# Reading an antibody interface with a DUF2249 protein

The target is a DUF2249 domain-containing protein: MSNEGKIVELDLRQMPPFERHDKIFEIWESLKPGEAIRIINDHNPKPLHYQFDVEQKGKYEWIDEQSGPKDWIAKIKRI

The starting binder is an antibody Fv: VH: QVQLVQSGAEVKKPGASVKVSCKASGYTFTSYYMHWVRQAPGQGLEWMGYILPSTGLTKYNEKFKGKATMTSDTSASTAYMELSSLRSDDTAVYYCARYRQKGYGMDYWGQGTTVTVSS VL: DIVMTQSPSTLSASVGDRVTITCKASQSVDTYVAWYQQKPGKAPKLLISDASTLQSGVPSRFSGSGSGTEFTLTISSLQPDDFATYFCQQSYKTPLTFGQGTKLEIK

Folding the sequences together gives this model.
């Protein structure tokens, strides 16, 4: 697949809260430009989106793939 | 019937080490995180870190890296925390506490182990 | 680190009073806040998880609310058994952090 952006999928619903944030950023820091992380969450990731807007401005693209009410799916691409 | 039973009180001199045990019963030991929390005399609660017994995965509060070492023995359903190079300010009660895998709090606690470091 | 700030630090109240303890987080922690009760010489006891979920065996006079940065623990009618120190705790990210505690004393 010479035209990828690698997407790393992470299902947060099976993790305790204290692992979710750490794991997201562990994966994020390993991504190259054009690659993405897709998170599947049982909570609205508003706090995370805000953190990206503050700390990663201009370095990410946020795409909501599903906005609840049960599951939230977001793809966060590294620019 | 979930129960966490910790080893008894310890009195140590500065520079020594201590290993506190936390024996679990009444649940599947490898399916839950074990957290360690300390409470210095007259003080609040301070999180030290956790271990996940099924994998041996640990996470330490940066303050205790190099001081604390967390391990477990799944065959004995026992978690351990070793404190090295003890100082007088390591005097505290040390608790183990279980954290539910899909839960949101430390639902069962050990009775606490008092470690006293005498000058 | 996320700082959890409790108020008040000490609270004097009478049996039958409605008591409210607040906890403020230095950044959003979603609903990932727990409340603990601790009596002298004893381990903490979980009262409330996920901001508002009452733990099994905890009297219904205890309730919790909040999300984001502000959280409350309420005791609707104080009983003699409720004199203790109360702690909030966030588990949104490591290190997990506790509030400094609120000592609840009887008048």
């Amino acid at each position: 697949m010479s035209n990828e952006g690698k997407i790393v999928e992470l299902d947060l619903r099976q993790m305790p809260p204290f692992e979710r944030h750490d794991k997201i950023f562990e994966i994020w820091e390993s991504l190259k430009p054009g690659e993405a992380i897709r998170i599947i969450n049982d909570h609205n990731p508003k706090p995370l989106h805000y953190q990206f807007d503050v700390e990663q401005k201009g370095k990410y693209e946020w795409i909501d793939e599903q906005s609840g009410p049960k599951d939230w799916i977001a793809k966060i691409k590294r620019i | 019937q979930v129960q966490l039973v910790q080893s008894g009180a310890e009195v140590k001199k500065p520079g020594a080490s201590v290993k506190v045990s936390c024996k679990a019963s009444g649940y599947t030991f490898t399916s839950y995180y074990m957290h360690w929390v300390r409470q210095a005399p007259g003080q609040g609660l301070e999180w030290m870190g956790y271990i996940l017994p099924s994998t041996g995965l640990t996470k330490y509060n940066e303050k205790f890296k190099g001081k604390a070492t967390m391990t477990s023995d799944t065959s004995a359903s026992t978690a351990y925390m070793e404190l090295s190079s003890l100082r007088s300010d390591d005097t505290a009660v040390y608790y183990c506490a279980r954290y539910r895998q899909k839960g949101y709090g430390m639902d069962y606690w050990g009775q606490g182990t008092t470690v006293t470091v005498s000058s | 680190d996320i700082v959890m700030t409790q108020s008040p630090s000490t609270l004097s109240a009478s049996v039958g009073d409605r008591v409210t303890i607040t906890c403020k987080a230095s950044q959003s922690v979603d609903t990932y806040v727990a409340w603990y009760q601790q009596k002298p010489g004893k381990a903490p006891k979980l009262l409330i998880s996920d901001a508002s979920t009452l733990q099994s065996g905890v009297p219904s006079r205890f309730s919790g609310s909040g999300s984001g940065t502000e959280f409350t623990l309420t005791i609707s009618s104080l009983q003699p058994d409720d004199f203790a120190t109360y702690f909030c705790q966030q588990s949104y990210k490591t290190p997990l952090t506790f509030g400094q505690g609120t000592k609840l004393e009887i008048k």

The site centres on target residues P16, P17 and F18, a nonpolar patch at the start of a helix that continues through E19, R20, H21 and D22. Nearby lie target Q14, a loop bearing D42, H43 and N44, and P47 in another helix. In the starting complex, VH Y33, VH H35, VH Y50, VH Y99 and VL L96 gather around target F18.

Binder residues are labelled VH or VL and numbered sequentially along each chain. All structures and binding effects here are computed predictions, and none is an experimental measurement. Each design is compared with the current lead, which is initially the starting Fv.

## VH L52R

Does VH L52R favour or disfavour binding to the target?

Prediction: It does neither.

In CDR-H2, VH L52 has no stable contact with the target. Arginine could in principle pair with target E19, but it only grazes that residue and forms no salt bridge. A hydrogen bond also appears between VH Q101 and the backbone of target Q14, without net benefit. Leucine stays.

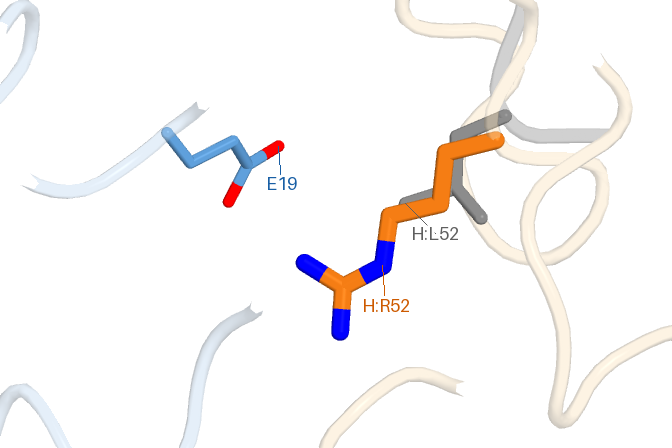
VH L52R beside target E19, with the old side chain in gray, the new one in orange and the target in blue. These views use one predicted model apiece and draw its polar contacts as dashes; the discussion ignores those that don't recur across predictions.

## VL T94S

Is VL T94S a good idea or a bad idea for binding?

Prediction: Neither, really. Binding holds steady.

VL T94 in CDR-L3 hydrogen-bonds to target D22. Serine keeps the hydroxyl but lacks the methyl group, and it only brushes target F18 and D22. Meanwhile VL D30 settles against target H43, which may offset the lost bond. Threonine is retained.

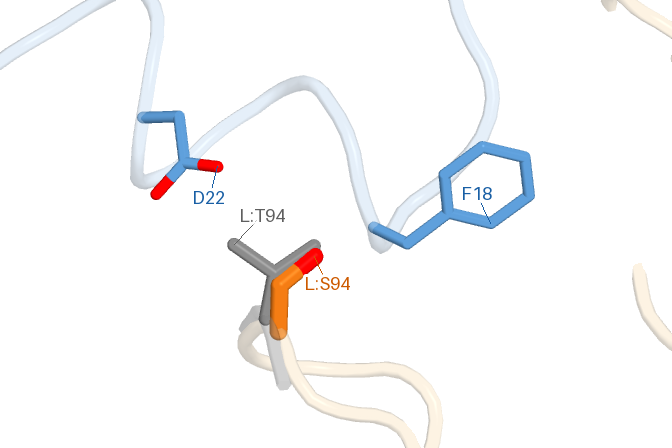
VL T94S with target F18 and D22.

## VL S91R

Is binding worse or better with VL S91R?

Prediction: Worse.

VL S91 in CDR-L3 shares a backbone-to-backbone hydrogen bond with target F18. Arginine has the same backbone, but its long side chain may not fit where the chains approach so closely. The variant cannot be placed reliably on the target, so crowding remains a guess. The current lead keeps serine.

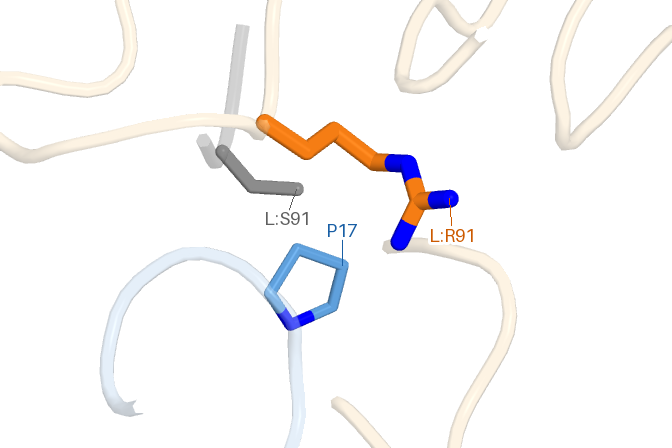
VL S91R with target P17.

## VH Y50D

What affinity change is expected for VH Y50D?

Prediction: A decrease.

The ring of VH Y50 in CDR-H2 rests against target F18. Aspartate gives up that contact and puts a negative charge near target E19. Losing the ring probably hurts, and repulsion may add to the cost. New packing between VL T94 and target F18 does not compensate, and the substitution is dropped.

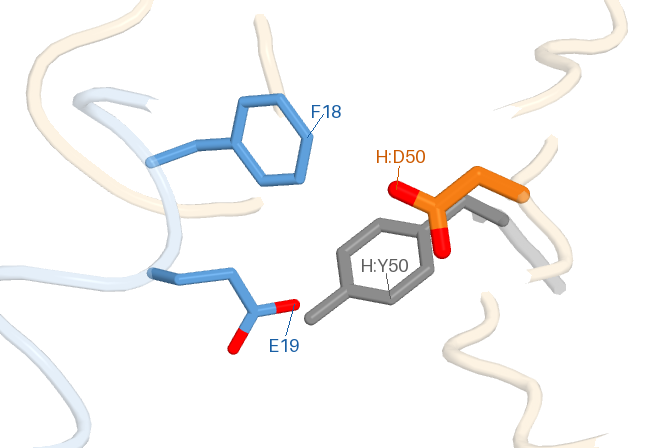
VH Y50D with target F18 and E19.

## VH G103T

Is modelled binding weaker or stronger with VH G103T?

Prediction: Neither.

VH G103 in CDR-H3 lies just within reach of target P17, while threonine makes no lasting target contact. Elsewhere, VH Q101 comes to rest on target P16 and VL D30 on target H43. The loop seems to accept a branched side chain without profiting from it, so glycine stays.

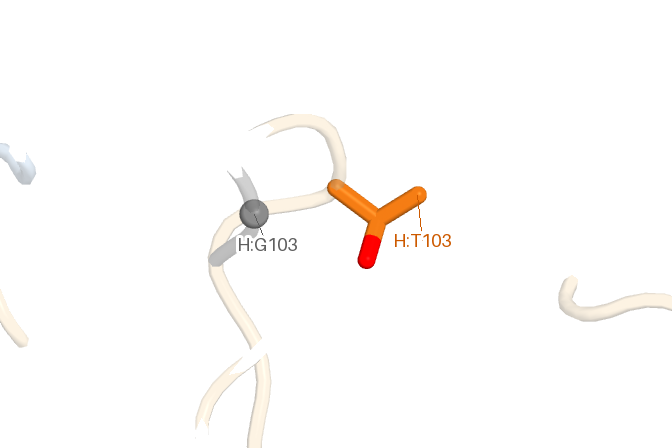
VH G103T, with no target residue near enough to draw.

## VH Y33F

Does VH Y33F help or hinder binding?

Prediction: It does neither.

VH Y33 in CDR-H1 lies against target P16, F18 and E19 and hydrogen-bonds to that glutamate. Phenylalanine preserves the packing but loses the bond, while VL Y92 gains contact with target P47. The ring therefore appears to matter more than its hydroxyl. The current lead is unchanged.

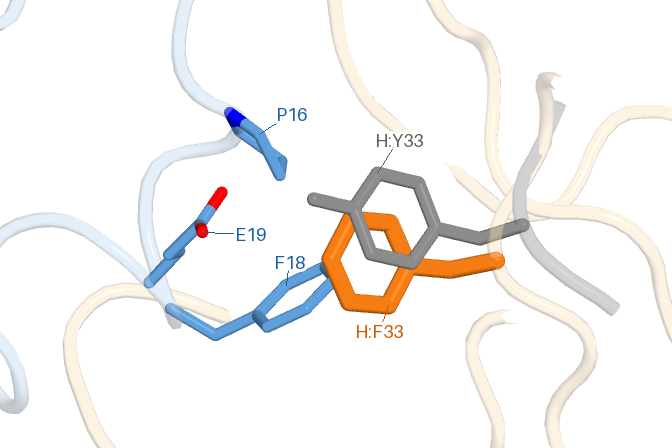
VH Y33F with target P16, F18 and E19.

## VH Y50K

How about VH Y50K: good or bad for binding?

Prediction: Bad; binding drops.

Like tyrosine, lysine touches target F18, and it adds a salt bridge to target E19. Hydrogen bonds also form from VL D30 to target H43 and from VL Y92 to target Q51. However, VH K59 loses its salt bridge to target D22, and VL L96 no longer packs against target F18.

A flexible chain is probably a poor replacement for a ring in this pocket, even with a complementary charge. Tyrosine stays.

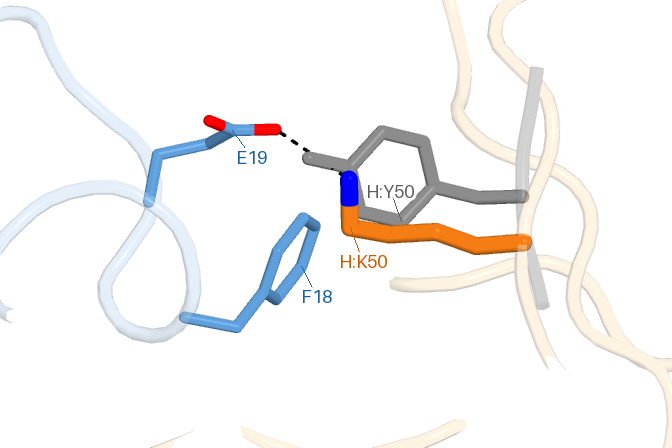
VH Y50K with target F18 and E19.

## VH Y50F

Does binding get worse or better with VH Y50F?

Prediction: Neither; it is about the same.

Phenylalanine meets target F18 as tyrosine does, and VH K59 gains a salt bridge to target E19. Set beside aspartate and lysine, this suggests that the position needs an aromatic ring and can spare the hydroxyl. With no gain, the substitution is not kept.

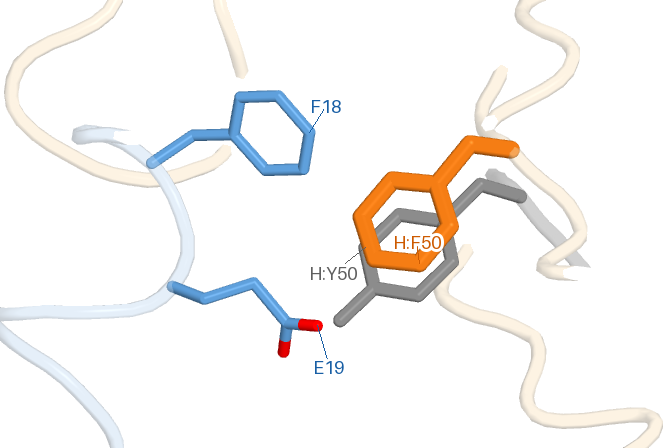
VH Y50F with target F18 and E19.

## VL S28D

What is the expected affinity change for VL S28D?

Prediction: An increase.

VL S28 in CDR-L1 scarcely reaches target P47, whereas the larger aspartate sits against its ring. No salt bridge appears, so a closer fit at the rim is a plausible explanation, though a longer-range charge effect is possible. This design becomes the current lead.

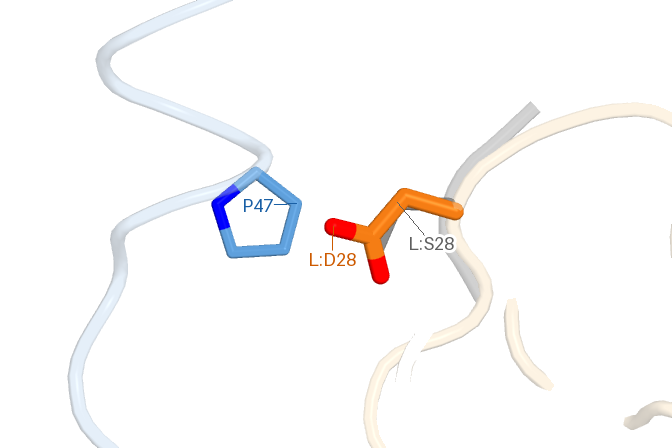
VL S28D with target P47.

## VL D30S

Weaker or stronger: predicted binding after adding VL D30S?

Prediction: Stronger.

At this CDR-L1 position, both aspartate and serine only skim target H43, N44 and P47. The differences arise nearby: VH Y104 gains hydrogen bonds to target R20 and D42, and VL D50 gains one to target H43.

A smaller, neutral residue may let these neighbours settle against the target loop, which carries its own negative charge at D42. The current lead is now VL S28D + VL D30S.

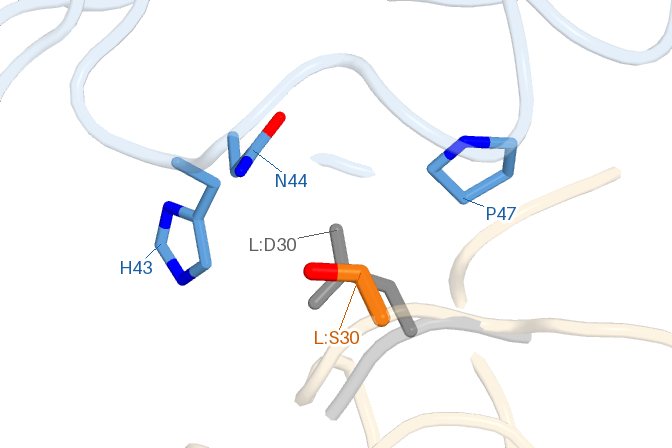
VL D30S with target H43, N44 and P47.

## VH Y32D

Does VH Y32D favour or disfavour binding?

Prediction: It favours binding.

Neither tyrosine nor aspartate at this CDR-H1 position keeps contact with the target. VH Q101 gains a hydrogen bond to the backbone of target Q14, hinting at an indirect effect on CDR-H3, but the contacts do not establish the cause. VH Y32D joins the current lead.

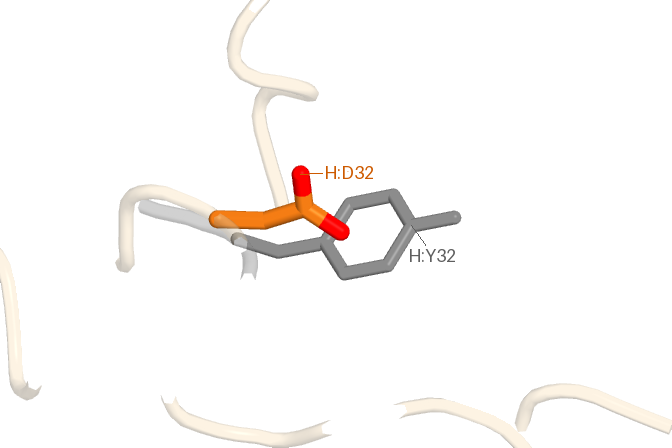
VH Y32D, with no target residue close enough to show.

## VH K102R

Is VH K102R a good or a bad move for binding?

Prediction: Neither, really. Binding stays level.

VH K102 in CDR-H3 both hydrogen-bonds to target Q14 and lies against it. Arginine keeps a hydrogen bond but loses the packing. Either long, positively charged donor seems adequate here, and lysine stays.

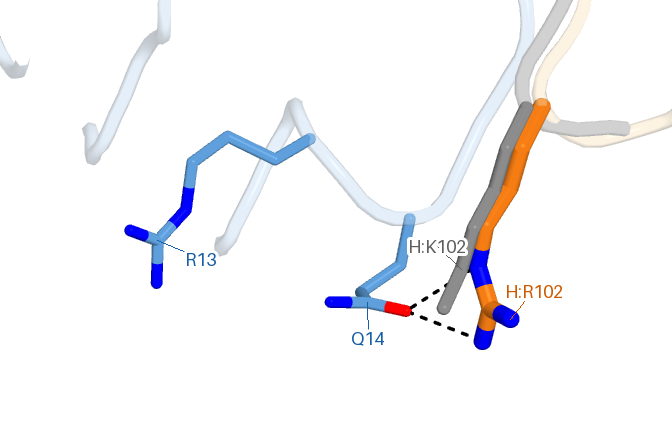
VH K102R with target R13 and Q14.

## VH Q101K

Is binding worse or better with VH Q101K?

Prediction: Neither; essentially unchanged.

In the current lead, VH Q101 of CDR-H3 hydrogen-bonds to the backbone of target Q14. Lysine loses this bond and makes only glancing contact with target Q14, M15 and P16. The bond thus looks dispensable, at least with another long side chain in place. Glutamine is retained.

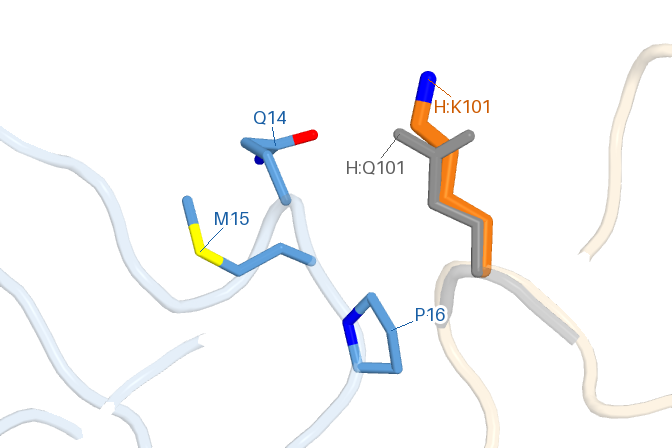
VH Q101K with target Q14, M15 and P16.

## VH Q101G

What change in affinity should we expect from VH Q101G?

Prediction: A decrease.

Glycine also loses the bond to target Q14 and only brushes target Q14, M15 and P16. These contacts match those of lysine, so they cannot explain the difference. Glycine may make CDR-H3 too flexible, or remove bulk that supports the loop. The substitution is discarded.

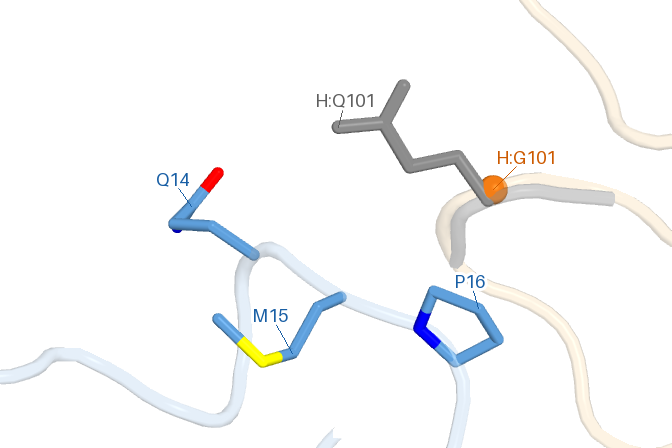
VH Q101G with target Q14, M15 and P16.

## VL T31R

Is computed binding weaker or stronger with VL T31R?

Prediction: Neither.

VL T31 in CDR-L1 hydrogen-bonds to target H43. Arginine leans against that histidine instead, and the bond from VL T94 to target D22 disappears. The new packing may balance these losses. Threonine stays.

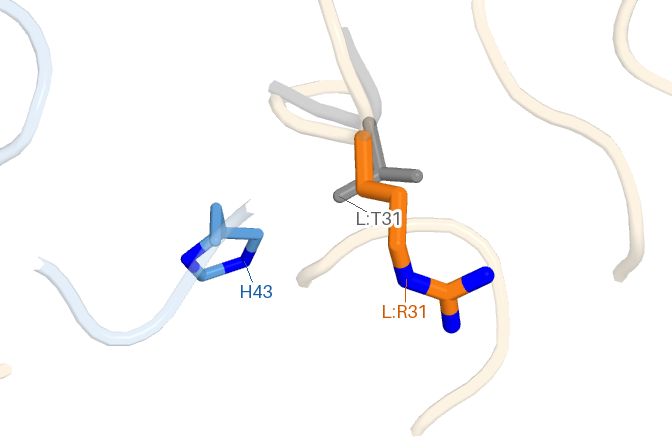
VL T31R with target H43.

## VH Y32D + VL S28D + VL D30S

The best design overall carries these three substitutions: VH: QVQLVQSGAEVKKPGASVKVSCKASGYTFTSDYMHWVRQAPGQGLEWMGYILPSTGLTKYNEKFKGKATMTSDTSASTAYMELSSLRSDDTAVYYCARYRQKGYGMDYWGQGTTVTVSS VL: DIVMTQSPSTLSASVGDRVTITCKASQDVSTYVAWYQQKPGKAPKLLISDASTLQSGVPSRFSGSGSGTEFTLTISSLQPDDFATYFCQQSYKTPLTFGQGTKLEIK

It is predicted to bind far better than the starting Fv, and its interface is modelled with confidence.

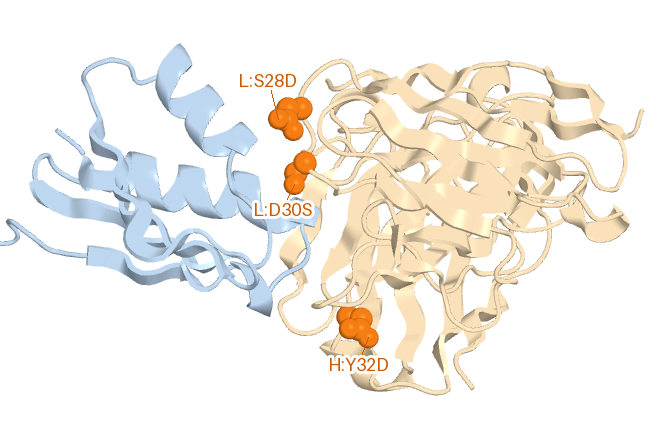
The whole final complex, with the target in pale blue, the binder in pale orange and the side chains of VH Y32D + VL S28D + VL D30S as orange spheres.

What, then, does this target want from a binder? The predictions favour a largely aromatic pocket around target P16, P17 and F18, built from VH Y33, VH H35, VH Y50, VH Y99, VH Y104, VL Y32 and VL L96. Tyrosine or phenylalanine serves at VH 33 and VH 50, and small VL S91 supplies a backbone hydrogen bond.

Polar contacts surround that core. VH K59 and VL T94 hold target D22, VH Y104 bonds to target R20 and D42, VL T31 and VL D50 engage target H43, and VH Q101 and VH K102 meet target Q14.

The predicted gains come from the periphery: aspartate at VL 28 against target P47, a small neutral serine at VL 30, and aspartate at VH 32, outside direct contact. The predictions argue against trading the VH 50 ring for a charged side chain, placing bulky arginine at VL 91, or reducing VH 101 to glycine.